Scientist: A tyrosine sits on a strand of our target, GTP cyclohydrolase 1, with aromatic and charged side chains around it. The binder facing it is a helical minibinder of 90 residues.

The target sequence is: MDTQKIEAAVKMIIEAVGEDANREGLQETPARVARMYQEIFSGLGQTAEEHLSKSFEIIDDNMVVEKDIFFHTMCEHHFLPFYGRAHIAYIPDGRVAGLSKLARTVEVYSKKPQIQERLNIEVADALMDYLGAKGAFVVIEAEHMCMSMRGVRKPGTATLTTVARGLFETDKDLRDQAYRLMGL

The starting binder is: LEEEKAEYRRVLGQAYVVMMAIVAMGPLRPADQRELNRGHAQFEALLIEFMMVAAEQGEQARREAQEGTRQARRLLRALQRLERRVAAQR

Predicted complex (target, then binder):
Amino acid sequence: MDTQKIEAAVKMIIEAVGEDANREGLQETPARVARMYQEIFSGLGQTAEEHLSKSFEIIDDNMVVEKDIFFHTMCEHHFLPFYGRAHIAYIPDGRVAGLSKLARTVEVYSKKPQIQERLNIEVADALMDYLGAKGAFVVIEAEHMCMSMRGVRKPGTATLTTVARGLFETDKDLRDQAYRLMGL
Amino acid sequence: LEEEKAEYRRVLGQAYVVMMAIVAMGPLRPADQRELNRGHAQFEALLIEFMMVAAEQGEQARREAQEGTRQARRLLRALQRLERRVAAQR
């Protein structure tokens, strides 16, 4: 990541909006934003492969569900946050991920400019590609700060998206079971 | 420092789950709805503060993460009290 370029760009934005980049309150802002972007975009060019490859053998391929995985990310439309919960269900093919690795998967794809639909897809595909799941069903519910900041939505209102892969694409009973286990 | 940042984020996640559980109980009494709205605004402010703290290093960042965690815990406790009150009304 080119932090010097980010600092220069932020200074240009400050000046372009008509502010003084040298005034005390803004003097450190370019560097502060560059550090913030280095952290919040640290998932660029990464996948969940290293997290999901640390898997365990199991005998039974019963559905695994992890619900209420909190996330926050940056909406690529305005570079404002959106945040919420991811709920993950998958059908193993002889292997399961450790307890923390599903949350790490969501985190990796959250640390870059995003849209809710893409984040949803990338998490579901990671389970298929890197864990070798027979199916994945991922539900994301999120609040978008760009809408609340512009007065478009009421606080506490969430947008819901779903992605189904493999066995979940054609098996409604599996999707219904997943919803019940997610408490949705 | 990284432990303090992780705790801050963890408590925020817990607070969010409680807020959504309250929302799921359906329409609230006006006073309870106002309390939920205040808690939601506090949550968003703490989330923005966390994003700034998460990018920083040093002793000041440690103190800010510890203070943010304390504030997030107070919010969580307030939301849990609200959750119990709303659940008892159903």

Colleague: That tyrosine is the target's Y83. All the structures and binding effects here are computed predictions, with no experimental measurement behind them.

Scientist: The first candidate carries the binder mutations F43->H + R74->E. F43 rests against the target's F70 and Y83, while R74, on helix 3, makes no lasting target contact. What happens?

Colleague: Predicted affinity is about the same, so the start remains the best design so far. H43 keeps F70 but loses Y83, E74 stays out of the interface, and binder V23 picks up target P155. A smaller ring may be enough here.

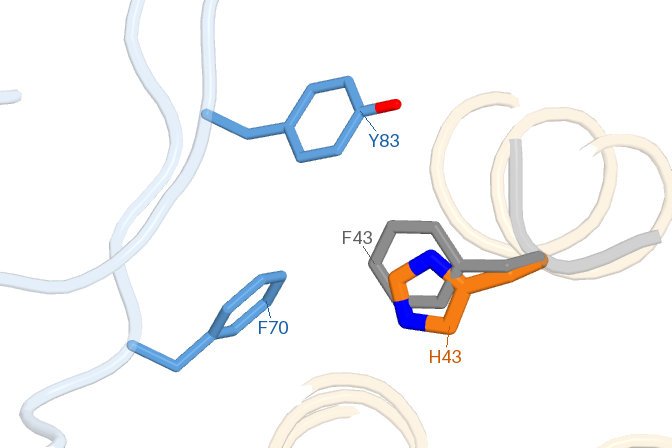
F43->H beside target F70 and Y83, with the old side chain gray, the new one orange and target residues blue. Dashes in these pictures mark polar contacts in a single prediction; the description keeps to bonds found in a majority of the models.

Scientist: What about G13->L, on helix 1? The glycine only grazes target F70.

Colleague: The modelled interaction gets weaker. L13 reaches F70, but binder Y16 loses that ring and its hydrogen bond to target E143, and binder V17 leaves target D68. The leucine may displace its neighbours without making up for it.

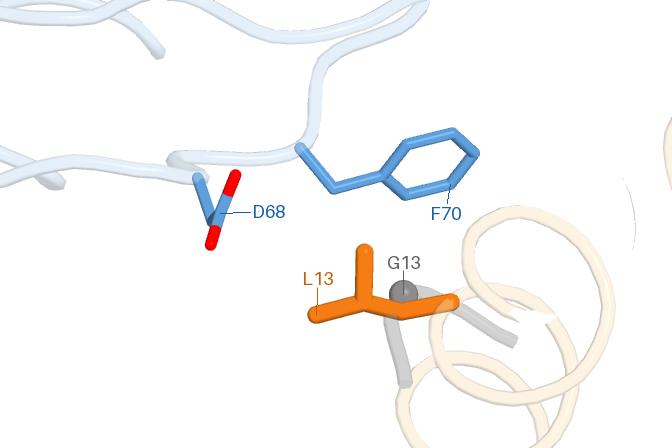
G13->L with target D68 and F70.

Scientist: On helix 2, E44 hydrogen-bonds to target Y83, touches M145 and forms a salt bridge with R153, while lying near the like-charged E143. How does E44->M fare?

Colleague: It is expected to reduce affinity. M44 retains only M145. The glutamate's polar partners probably outweigh any repulsion from E143.

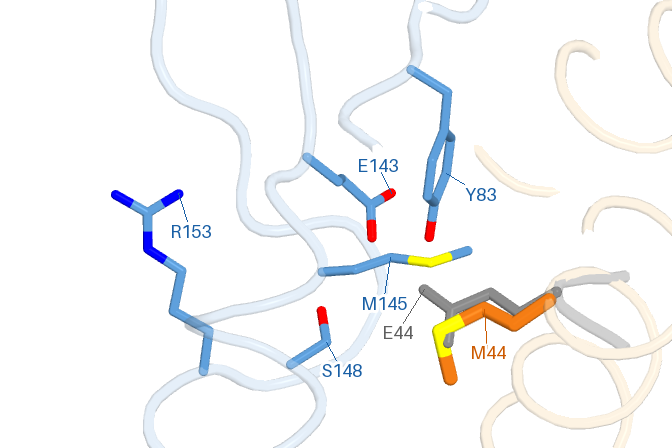
E44->M among target Y83, E143, M145, S148 and R153.

Scientist: One turn along, L47 lies against target H72 and Y83. And L47->V?

Colleague: That weakens the modelled interaction. V47 merely brushes target F70 and H72, and binder E44 loses its salt bridge. Valine is likely too short to fill the space between the rings.

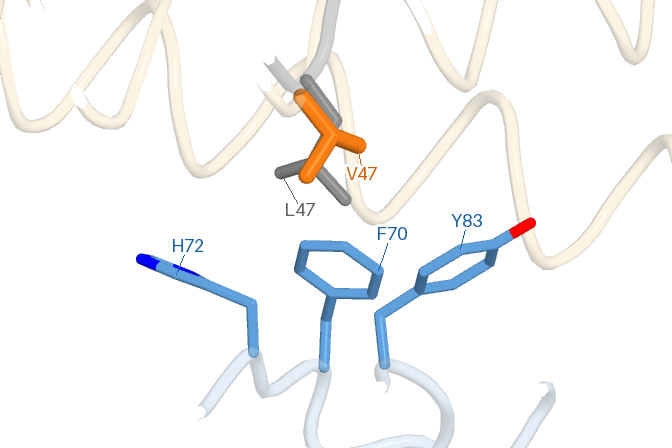
L47->V facing target F70, H72 and Y83.

Scientist: Back at the glycine that skims target F70, what does G13->K do?

Colleague: Expected affinity hardly moves, and the mutation isn't kept. K13 lies along target F70 and D68 and hydrogen-bonds to the D68 backbone. Binder Y16 and V17 lose contacts, as they do with leucine, but the new bond may offset the cost.

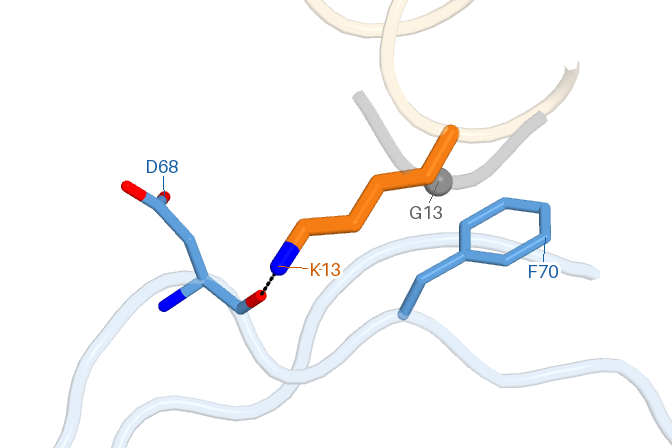
G13->K with target D68 and F70.

Scientist: Take F43->G + L47->V. Between them, the original residues cover target F70, H72 and Y83.

Colleague: The modelled interaction gets far weaker, and the binder can't be placed reliably, so there are no new contacts to interpret. The drop exceeds that of L47->V alone, suggesting that glycine adds damage by removing a ring and perhaps loosening helix 2.

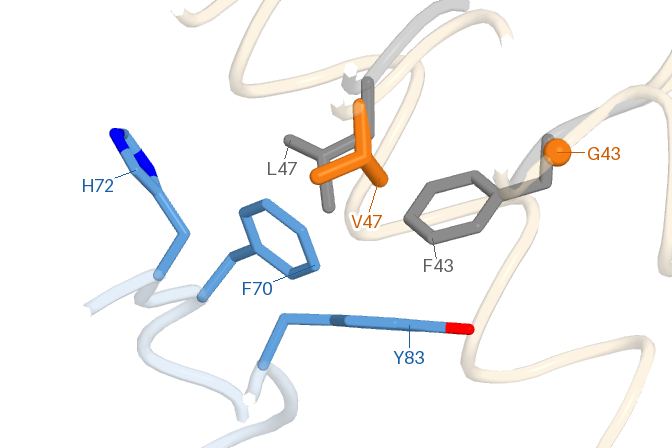
F43->G + L47->V with target F70, H72 and Y83.

Scientist: How about Y16->E + A55->Y? On helix 1, Y16 spans target F70, Y83, G84 and R85 and hydrogen-bonds to E143. A55, at the end of helix 2, meets target M36 and E39.

Colleague: This pair is expected to reduce affinity sharply. E16 forms a salt bridge with R85 but loses G84 and E143, while Y55 lies against target R32, R35 and M36. A salt bridge may be a poor trade for a broad ring, though either mutation could be responsible.

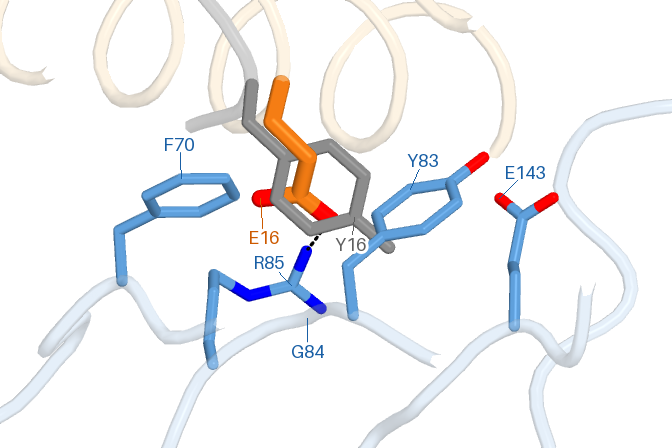
Y16->E against target F70, Y83, G84, R85 and E143.

Scientist: Next is G13->M + M51->I. G13 has its faint contact with target F70, and M51, on helix 2, nestles among target I40, H72 and P81.

Colleague: The modelled interaction comes out weaker. M13 touches F70, and binder Y16 loses its packing against target E143. I51 keeps H72 and gains target M36 but gives up I40 and P81. Branched isoleucine may lack methionine's reach, but the two effects can't be separated.

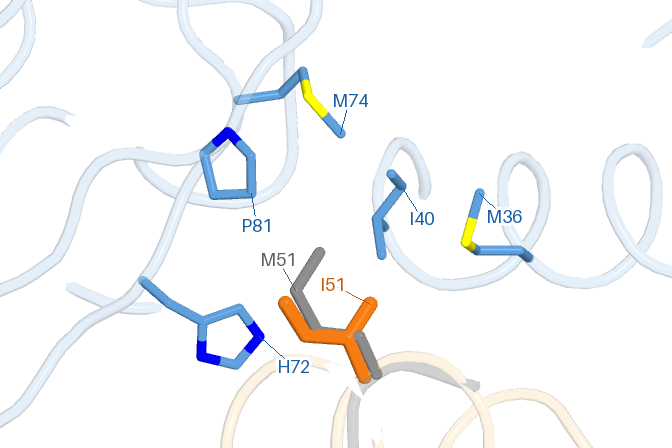
M51->I with target M36, I40, H72, M74 and P81.

Scientist: On helix 1, R9 hydrogen-bonds to the backbone of target F70, and V17 touches target D68. What comes of R9->A + V17->Y?

Colleague: Affinity is expected to fall. A9 has no stable contact, Y17 still just contacts D68, and binder A55 loses target M36. Plausibly the larger ring doesn't repay the missing hydrogen bond.

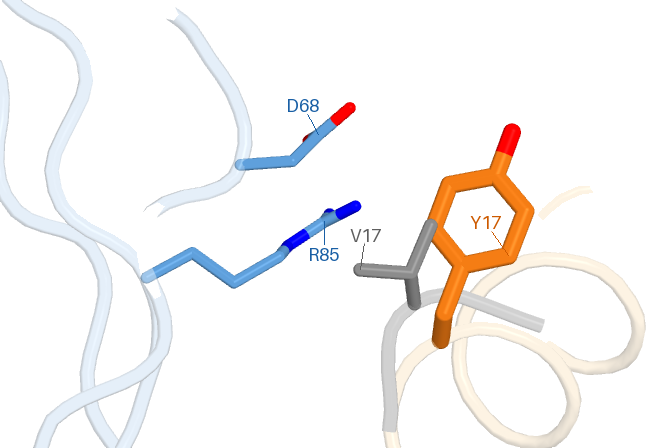
V17->Y near target D68 and R85.

Scientist: Still on the starting design, consider M20->R + L36->F. M20, on helix 1, touches target R85 and G156, while L36, on helix 2, has no regular partner.

Colleague: Together they are expected to enhance affinity, making this the best design so far. R20 forms salt bridges with target E141 and E143 and hydrogen-bonds to the G156 backbone. F36 covers P155 and G156 in that target loop, and binder Y16 switches its hydrogen bond from E143 to E141. Arginine seems suited to the acidic pair, and aromatic rings often sit well on proline, but neither mutation can take sole credit.

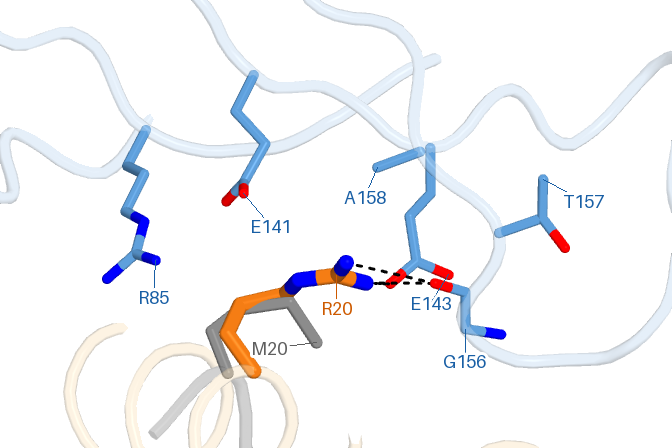
M20->R with target R85, E141, E143 and G156.

Scientist: With both carried forward, what of N37->M + A55->E? N37, on helix 2, lightly touches target P155, and A55 now sits against target R35, M36 and E39.

Colleague: The modelled interaction becomes much weaker. M37 takes up P155 while binder F36 loses it. E55 contacts target R35, Q38 and E39 but leaves M36. Competition for the proline and an acid placed beside E39 could both contribute.

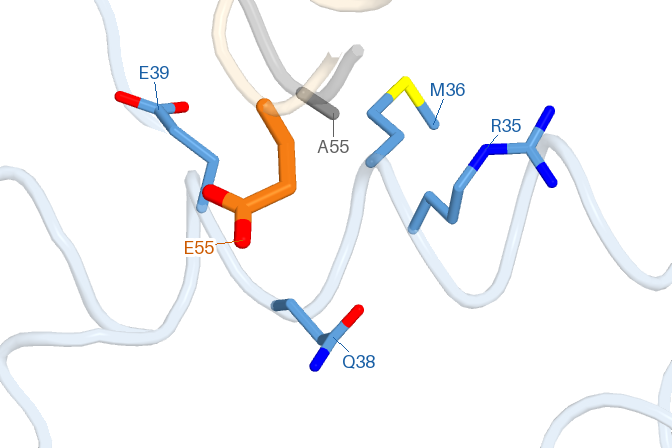
A55->E beside target R35, M36, Q38 and E39.

Scientist: And Y16->R + E56->G? Y16 still stretches across the target strands around Y83, bonded to E141. E56, in the loop after helix 2, pairs with target R35.

Colleague: That candidate is expected to reduce affinity. R16 makes salt bridges with target E141 and E143, but loses F70 and G84 and sits near the positive R85. G56 lets go of R35. Lost ring contacts, charge repulsion or the missing loop salt bridge might each explain it.

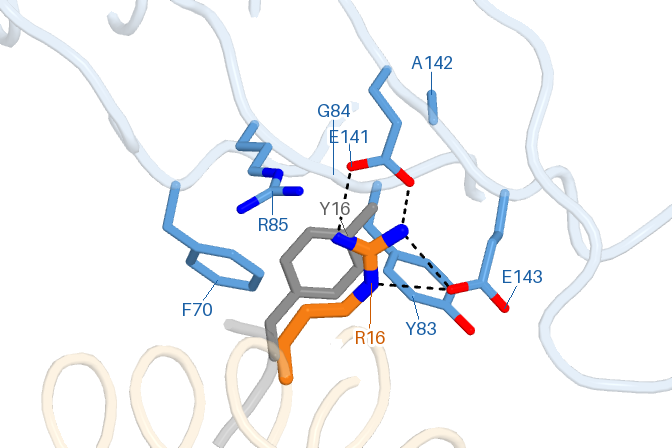
Y16->R among target F70, Y83, R85, E141 and E143.

Scientist: What follows from R20->K + L47->K? R20 engages target R85, E141, E143 and G156, and L47 now touches target F70, H72 and Y83.

Colleague: A large loss of affinity is predicted, with no dependable binding arrangement to inspect. Burying a charge among those rings is probably costly, and lysine offers fewer hydrogen bonds than arginine at position 20, but the share of each is unknown.

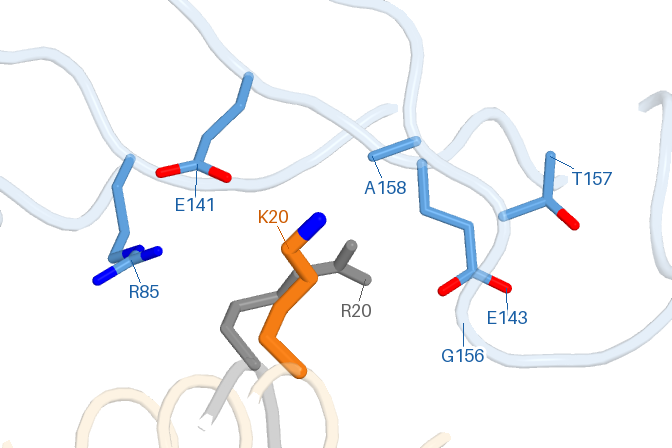
R20->K with target R85, E141, E143 and G156.

Scientist: I48, on helix 2, leans on target M145. How does I48->V compare?

Colleague: The modelled interaction is essentially unchanged, so isoleucine stays. V48 still reaches M145, which suggests the extra carbon matters little.

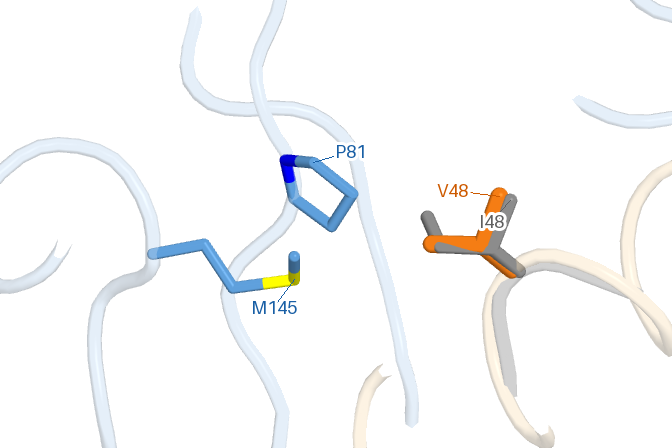
I48->V near target P81 and M145.

Scientist: Further along that helix, M52 is only just in contact with target M36. What about M52->F?

Colleague: The modelled interaction gets stronger, and the mutation is kept. F52 settles against R32, V33 and M36 on a target helix, and binder M51 gains M36 too. The broad, rigid ring probably covers this surface better than methionine does.

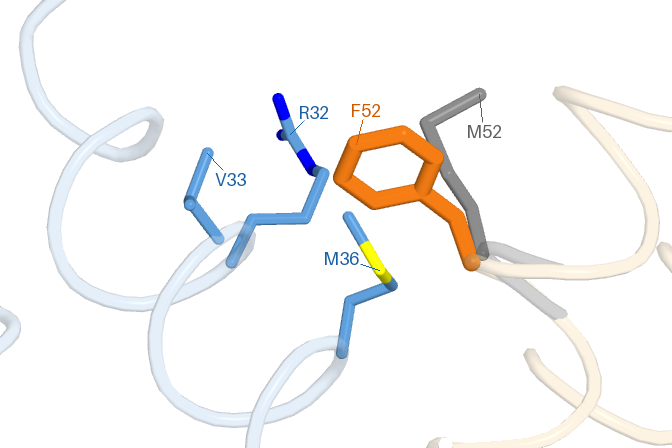
M52->F against target R32, V33 and M36.

Scientist: Which design comes out best overall?

Colleague: The one with M20->R + L36->F + M52->F. It is expected to enhance affinity greatly over the start, and its interface is predicted with confidence.

Its sequence is: LEEEKAEYRRVLGQAYVVMRAIVAMGPLRPADQREFNRGHAQFEALLIEFMFVAAEQGEQARREAQEGTRQARRLLRALQRLERRVAAQR

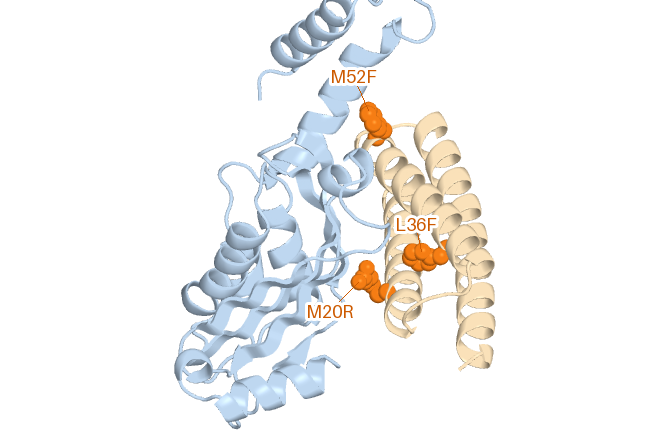
The final complex, with the target pale blue, the binder pale orange and the side chains that differ from the start as orange spheres.

Scientist: So what does this target want from a binder?

Colleague: The predictions favor a nonpolar centre over target F70, H72 and Y83, built from binder Y16, F43, L47, F50 and M51. Around it, they favor polar partners: binder R9 for the F70 backbone, H40 and E44 for Y83, and E56 for R35. They also favor an arginine at binder position 20 for target E141 and E143 together with a ring at 36 for P155, and another ring at 52 for the target helix.

Histidine at binder position 43, valine at 48 and lysine at 13 appear tolerated. The predictions argue against shortening L47, replacing E44 with methionine or putting leucine at 13. Less certainly, since the evidence comes from paired mutations, they disfavor a charge at 16 or 47, glycine at 43 and larger side chains at 55.